# Fitting a minibinder to the helical face of FliS

The surface this binder covers is built mostly from helices, with a stretch of leucines and isoleucines bordered by polar and charged side chains. It belongs to FliS, a flagellar secretion chaperone from Gammaproteobacteria. The 92-residue minibinder lays its third helix across this surface, with further contacts from its first.

Target sequence: MSNYNSQEALKQYRQLGLETQINNASPHRLIQLLMDGTLDRLKGAKAAMDRGDSATKGVLIGKAMAIISGLRSSLNMDVENSDLPERLDGLYDYMGRRLLEASTYNKSEVIEEVIDLMKTIKSGWDGIEQQSQL

Starting binder: SRRRIRRLLRRLRRLVRRLARAIARGDSPEAVERIIAETRRVISQIRRAKAEDGDVDPEDQREFTLLRLKFAVLVLHFQSLMDVEAAAAARQ

Predicted complex (target, then binder):
Amino acid sequence: MSNYNSQEALKQYRQLGLETQINNASPHRLIQLLMDGTLDRLKGAKAAMDRGDSATKGVLIGKAMAIISGLRSSLNMDVENSDLPERLDGLYDYMGRRLLEASTYNKSEVIEEVIDLMKTIKSGWDGIEQQSQL
Amino acid sequence: SRRRIRRLLRRLRRLVRRLARAIARGDSPEAVERIIAETRRVISQIRRAKAEDGDVDPEDQREFTLLRLKFAVLVLHFQSLMDVEAAAAARQ
């Protein structure tokens, strides 16, 4: 009885934990998670390409491009007196085009370029948390 | 038309919650994928309605953006769980 009741309670707590974390997450935090998800997939895609695993590479690049497209769609282009959303839109568009090129021609160095660019964008995004609320 | 967008947003909100619960419960991949597919359809419907109406309440736009972000993170989380399960199976 006690062991069974503890397992059921833990299952319920896990369900509440995930839903609560997503439900309470700020837009800033959600975007951080998506940037990290992109980086993880790109690193995996580069490794798969370097070992000749074309199927895994294609899946991971496709997933990374889908996340980048979502990040691009989330930009608020109506912000007055700022060209940052337009500049980010151009960077995300560039990244998508480069990833398609990398996948098509097996250019591992192009994946690394996009990884480095995403790291730079994420570093700037993480810094905003200290100074603003969304 | 604003009433339709708000109705679709309420449905999107319910689907995002349902997706989170399905993942947390460990529902079958097929069940989770069905919720994902339906959620994508509703997102498409909202996008079309916004394009047709041209005048979208800023509060509705902010909620739509937030819900799309939540959905994307949930899909990312589900994919990570599937990758871990596939890797564990391959080690057998």

Every structure and binding outcome here is a computed prediction, with no measurement behind it. Each mutant is built on the running best, initially the starting binder, and compared with it. Substitutions are always in the binder, and target residues are marked as target or FliS.

## Helix 3 and the flank of helix 1

Q: Binder R68 hydrogen-bonds to the backbone of target S73, and binder V73 nestles among target I22, L30, L33 and L34. How does R68L/V73L fare?

A: It is predicted to fare far worse, and no reliable bound arrangement emerges. Leucine may crowd the valine's site, or the hydrogen bond may be missed; this pair cannot separate the two.

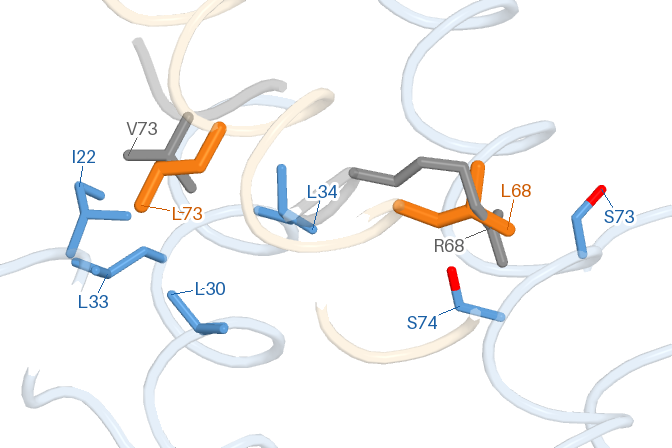
R68L/V73L near target I22, L30, L33, L34 and S73, with old side chains gray, new ones orange and target residues blue. These views use one predicted model apiece and draw its polar contacts as dashes; the description keeps to bonds found in a majority of the models.

Q: Binder R17 grazes target E19, while binder A72 rests on target L34. What's the likely effect of R17E/A72I?

A: Likely a loss in binding. I72 adds contact with target G70, but E17 finds no lasting partner, and binder R21 loses its salt bridge to target E19. Repulsion between the glutamates is plausible, though either substitution could be responsible.

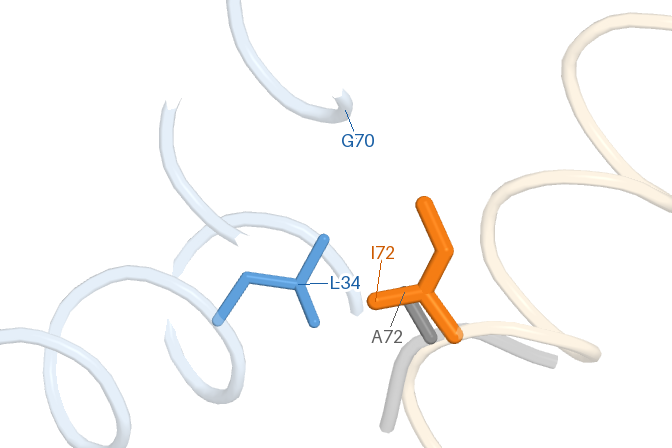
A72I beside target L34 and G70.

Q: Does R17L alone, replacing that arginine at the fringe of target E19, improve or worsen binding?

A: It worsens predicted binding. Leucine only brushes target E19 and N23. Both mutants that remove R17 lose ground, suggesting that positive charge near the target's glutamate helps even without close contact.

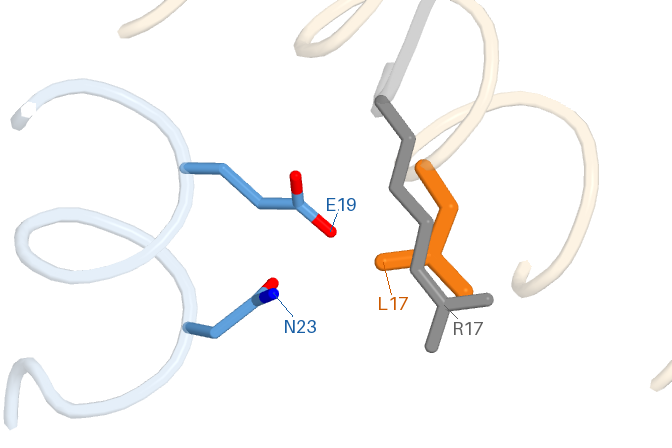
R17L near target E19 and N23.

Q: Binder A24 sits against target Q15, and binder T65 against target S74. Does A24H/T65Y send binding up, down or leave it flat?

A: Down, in the prediction. Y65 reaches target P27, S74 and N76, while H24 hardly meets target Q15. The binder shifts, gaining polar links elsewhere but losing packing against target L30 and R41. Either larger side chain might be displacing it.

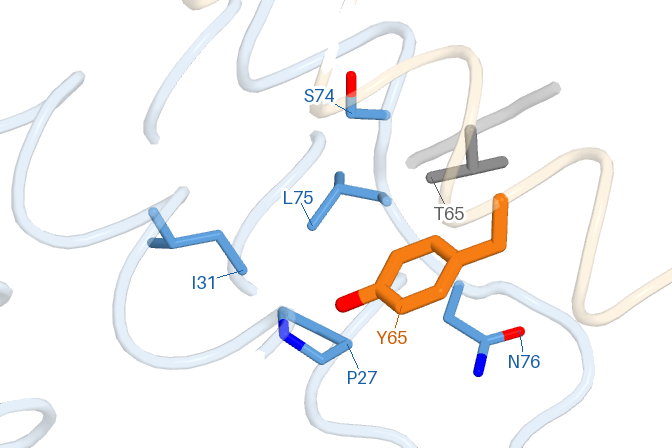
T65Y among target P27, I31, S74 and N76.

## Along the hydrophobic center

Q: Binder L69 lies among target P27, L30, I31 and S74. Weaker or stronger with L69T?

A: Much weaker, as modelled. Threonine keeps target L30 and hydrogen-bonds to target S74, but gives up target P27 and I31 as the binder moves. The new bond apparently cannot replace leucine's nonpolar fit.

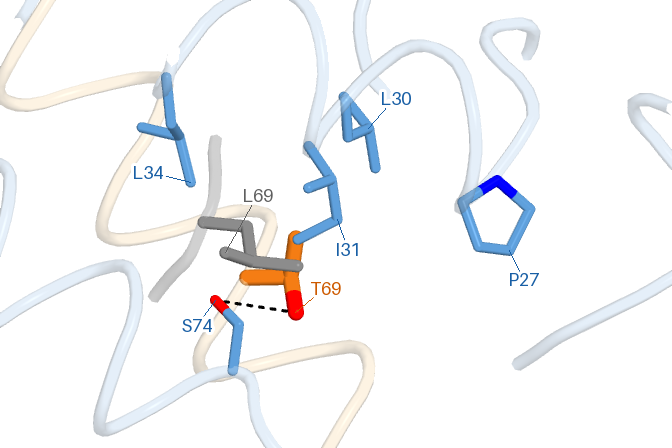
L69T among target P27, L30, I31 and S74.

Q: Binder L74 leans on target I22. What's the call on L74D: keep, cut or indifferent?

A: Cut; predicted binding falls sharply. Aspartate scarcely reaches target I22, the binder repositions, and its R21 salt bridge disappears. Placing a short, charged group against an isoleucine probably costs both packing and hydration.

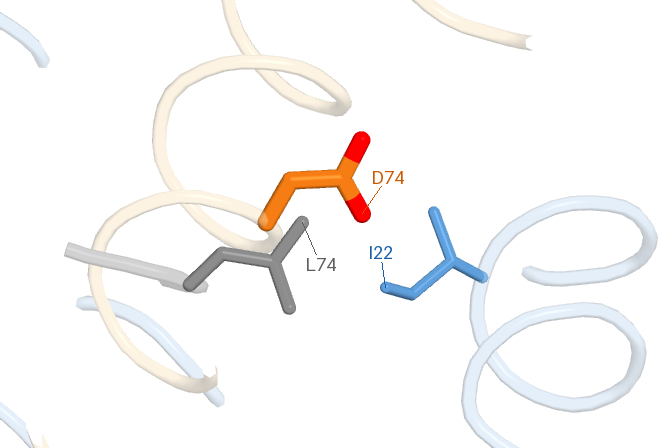
L74D next to target I22.

Q: Binder R68 bonds to the backbone of target S73, and binder K70 lies along target I22 and L30. How does R68N/K70Y compare with the running best?

A: It is expected to bind far worse. Both new residues keep those neighbors, but the hydrogen bond goes, along with the binder's R21 salt bridge and its packing against target L33 and R41. The fit seems disturbed more widely, and neither substitution can be singled out.

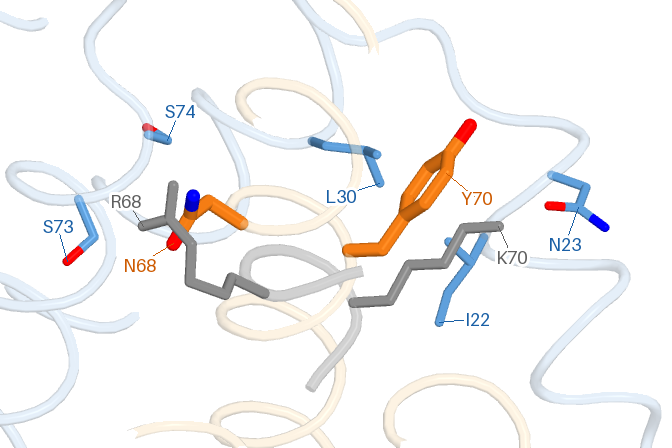
R68N/K70Y with target I22, L30 and S73.

Q: What is L69Y likely to do to the leucine's site among target P27, L30, I31 and S74?

A: Likely a large loss in binding, with no convincing placement of the binder. Tyrosine is probably too bulky. Taken with threonine, it suggests a site that favors leucine's size and nonpolar character.

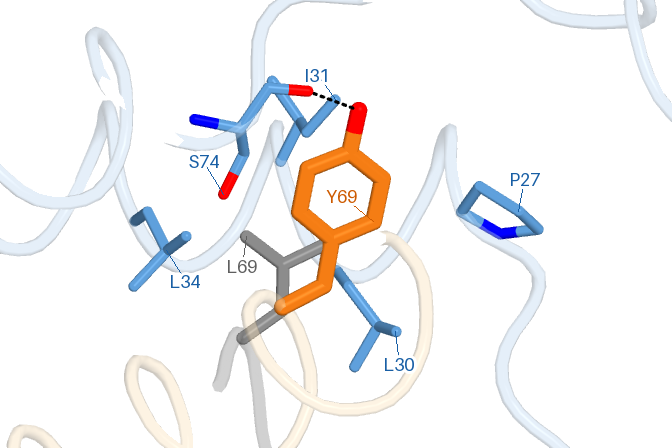
L69Y with target P27, L30, I31 and S74.

## The polar rim

Q: Binder L76 contacts target G37 and R41, and binder R68 engages the backbone of target S73. Does R68H/L76K improve or worsen binding?

A: It worsens computed binding. H68 touches target S73 without the hydrogen bond, and the binder's R21 salt bridge is lost. K76 retains a backbone hydrogen bond with target R41 and now meets target L33, L34 and I67. That greasy setting may suit a charge poorly, though H68 could also contribute.

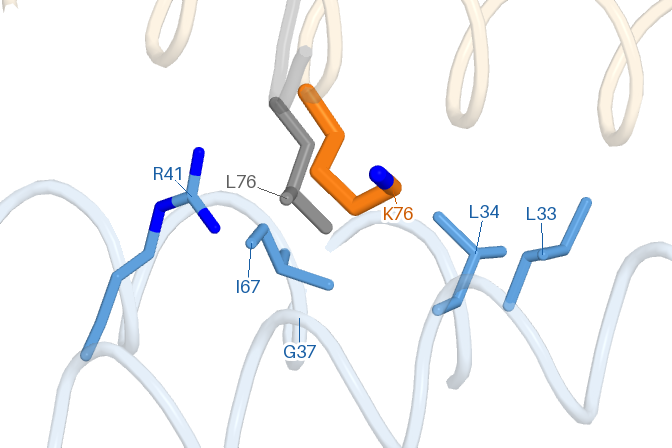
L76K among target L33, L34, G37, R41 and I67.

Q: Binder R21 forms a salt bridge with target E19. Up, down or flat for R21K?

A: Flat, by prediction, so R21 stays. Lysine still touches target E19 but without the bridge, which suggests that this pairing contributes little.

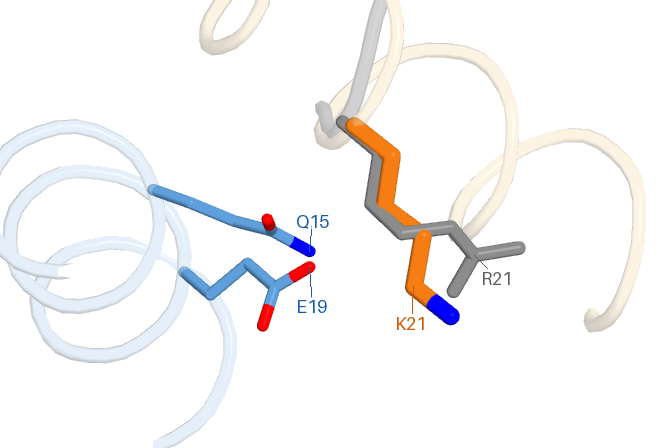
R21K near target Q15 and E19.

Q: Binder R47, on helix 2, just skims target S73. Is the binder weaker or stronger with R47F?

A: Neither; expected binding is about the same, and R47 stays. Phenylalanine makes no persistent contact, while binder R68 gains a hydrogen bond to target S73. The ring probably lies too far out to matter.

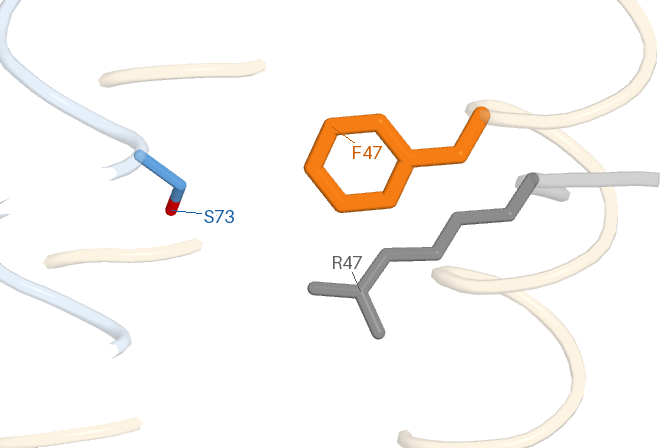
R47F near target S73.

## Around target I22, L18 and Q15

Q: L74Q puts glutamine where the binder's leucine meets target I22. Keep, cut or indifferent?

A: Cut; modelled binding is far worse. Glutamine still contacts target I22, and the end of helix 3 picks up target L10 and Y13, while the binder's R21 salt bridge goes. Since neutral glutamine and charged aspartate both do badly, the position appears to need a nonpolar side chain.

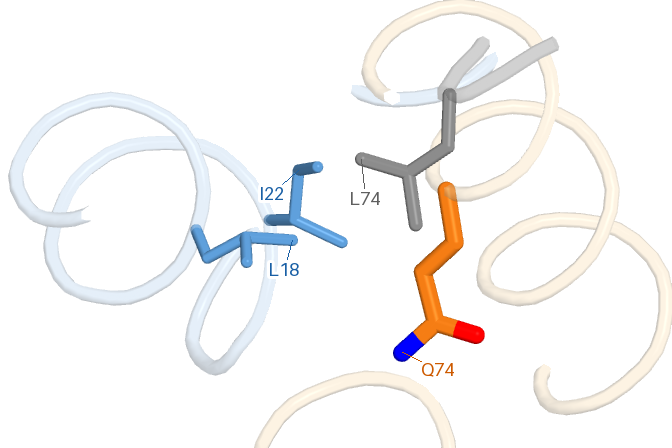
L74Q beside target L18 and I22.

Q: Binder V73 is surrounded by target I22, L30, L33 and L34. How does V73I fare?

A: Far worse in the prediction, which yields no dependable complex. Isoleucine adds just one carbon, so the pocket seems to have little room to spare. Crowding could explain the earlier mutant containing V73L too.

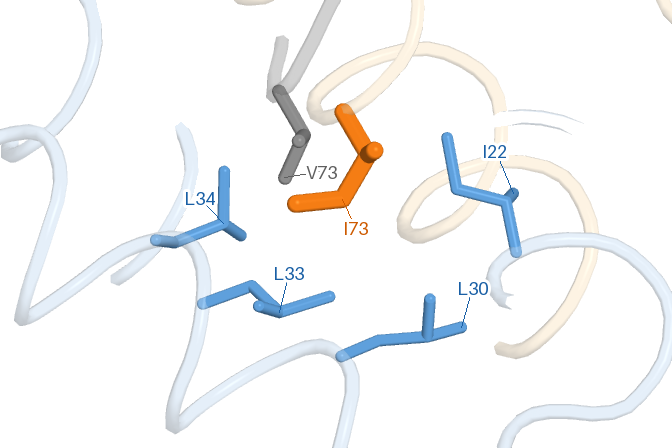
V73I with target I22, L30, L33 and L34.

Q: The methyl group of binder A24 faces target Q15. What's the likely effect of A24Y?

A: Likely a steep loss in binding, and the binder cannot be placed with any certainty. A large ring probably collides with the target helix where alanine allows a close approach.

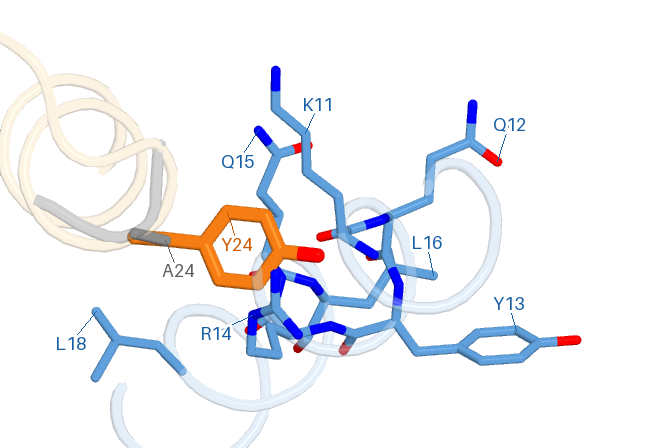
The A24Y mutant laid onto the earlier design's pose, near target K11, R14, Q15 and L18.

Q: Binder H77 rests against target L18. Does H77K improve or worsen binding?

A: It improves predicted binding, and H77K joins the running best. Lysine keeps the contact with target L18, while the binder's R21 salt bridge is lost. These contacts do not explain the gain.

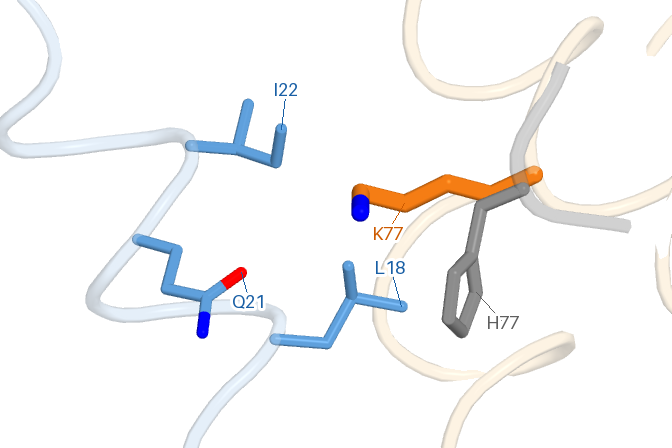
H77K beside target L18, Q21 and I22.

## The target G70 patch and binder helix 1

Q: In the H77K binder, R68 still hydrogen-bonds to the backbone of target S73. Up, down or flat with R68F?

A: Up, as computed, making R68F/H77K the running best. The ring settles on target G70, where the absence of a side chain plausibly leaves a flat surface to cover. Elsewhere, binder R47 bonds to target S73, binder Q79 replaces binder S80 in bonding to target R41, and the R21 salt bridge returns.

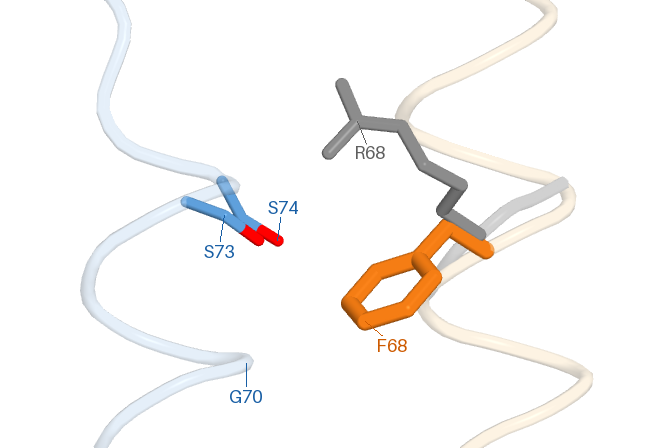
R68F by target G70, S73 and S74.

Q: Binder A24 now touches both Q15 and L18 of FliS. Weaker or stronger with A24I?

A: Predicted to be much weaker. Isoleucine keeps target L18 but loses target Q15, and binder Q79 lets go of its hydrogen bond to target R41. Alongside the histidine and tyrosine mutants, this points to a tight size limit.

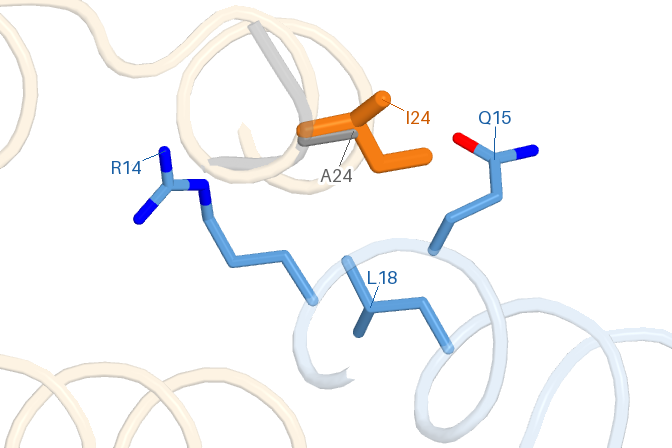
A24I with target R14, Q15 and L18, the old binder laid onto the new pose.

Q: Binder A20 makes only glancing contact with target L18 and E19, and binder A72 sits on target L34. Keep, cut or indifferent for A20L/A72M?

A: Keep; predicted binding improves, and both enter the running best. L20 lies against target E19 and I22, while M72 spans target L34, I67 and G70. Binder K77 gains a hydrogen bond to target Q21, although binder R21 loses its salt bridge and binder A24 leaves target L18. The longer side chains probably fill spare space, but their separate contributions are unknown.

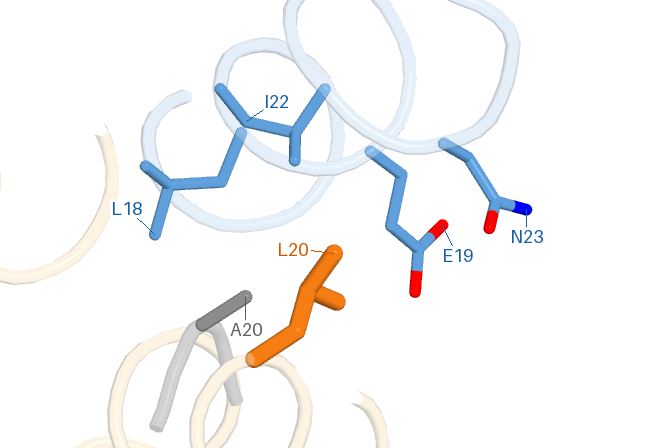
A20L among target L18, E19, I22 and N23.

## The whole interface

The best design overall carries A20L/R68F/A72M/H77K. It is predicted to bind far better than the starting binder, with a confidently modelled interface.

Final binder: SRRRIRRLLRRLRRLVRRLLRAIARGDSPEAVERIIAETRRVISQIRRAKAEDGDVDPEDQREFTLLFLKFMVLVLKFQSLMDVEAAAAARQ

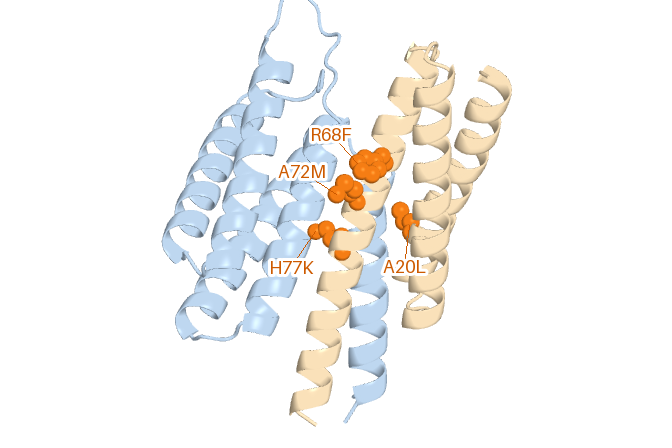
The final complex, with FliS pale blue, the binder pale orange and side chains that differ from the start as orange spheres.

The predictions favor a closely fitted nonpolar center on binder helix 3: L69 against target P27, L30 and I31, V73 among target I22, L30, L33 and L34, and L74 on target I22. On helix 1, they favor a small alanine at position 24, facing target Q15.

Larger hydrophobic side chains suit the edges of that center. Binder F68 covers target G70, and binder L20 and M72, favored as a pair, extend toward target I22 and I67. At the rim, the predictions prefer lysine to histidine at binder position 77 and favor keeping R17, while positions 21 and 47 tolerate the substitutions tried. Binder L76 and Q79 remain against target R41.

The substitutions to avoid, by these predictions, are those that enlarge binder position 24 or 73, make 74 polar, or trade the leucine at 69 for something small and polar or bulky and aromatic.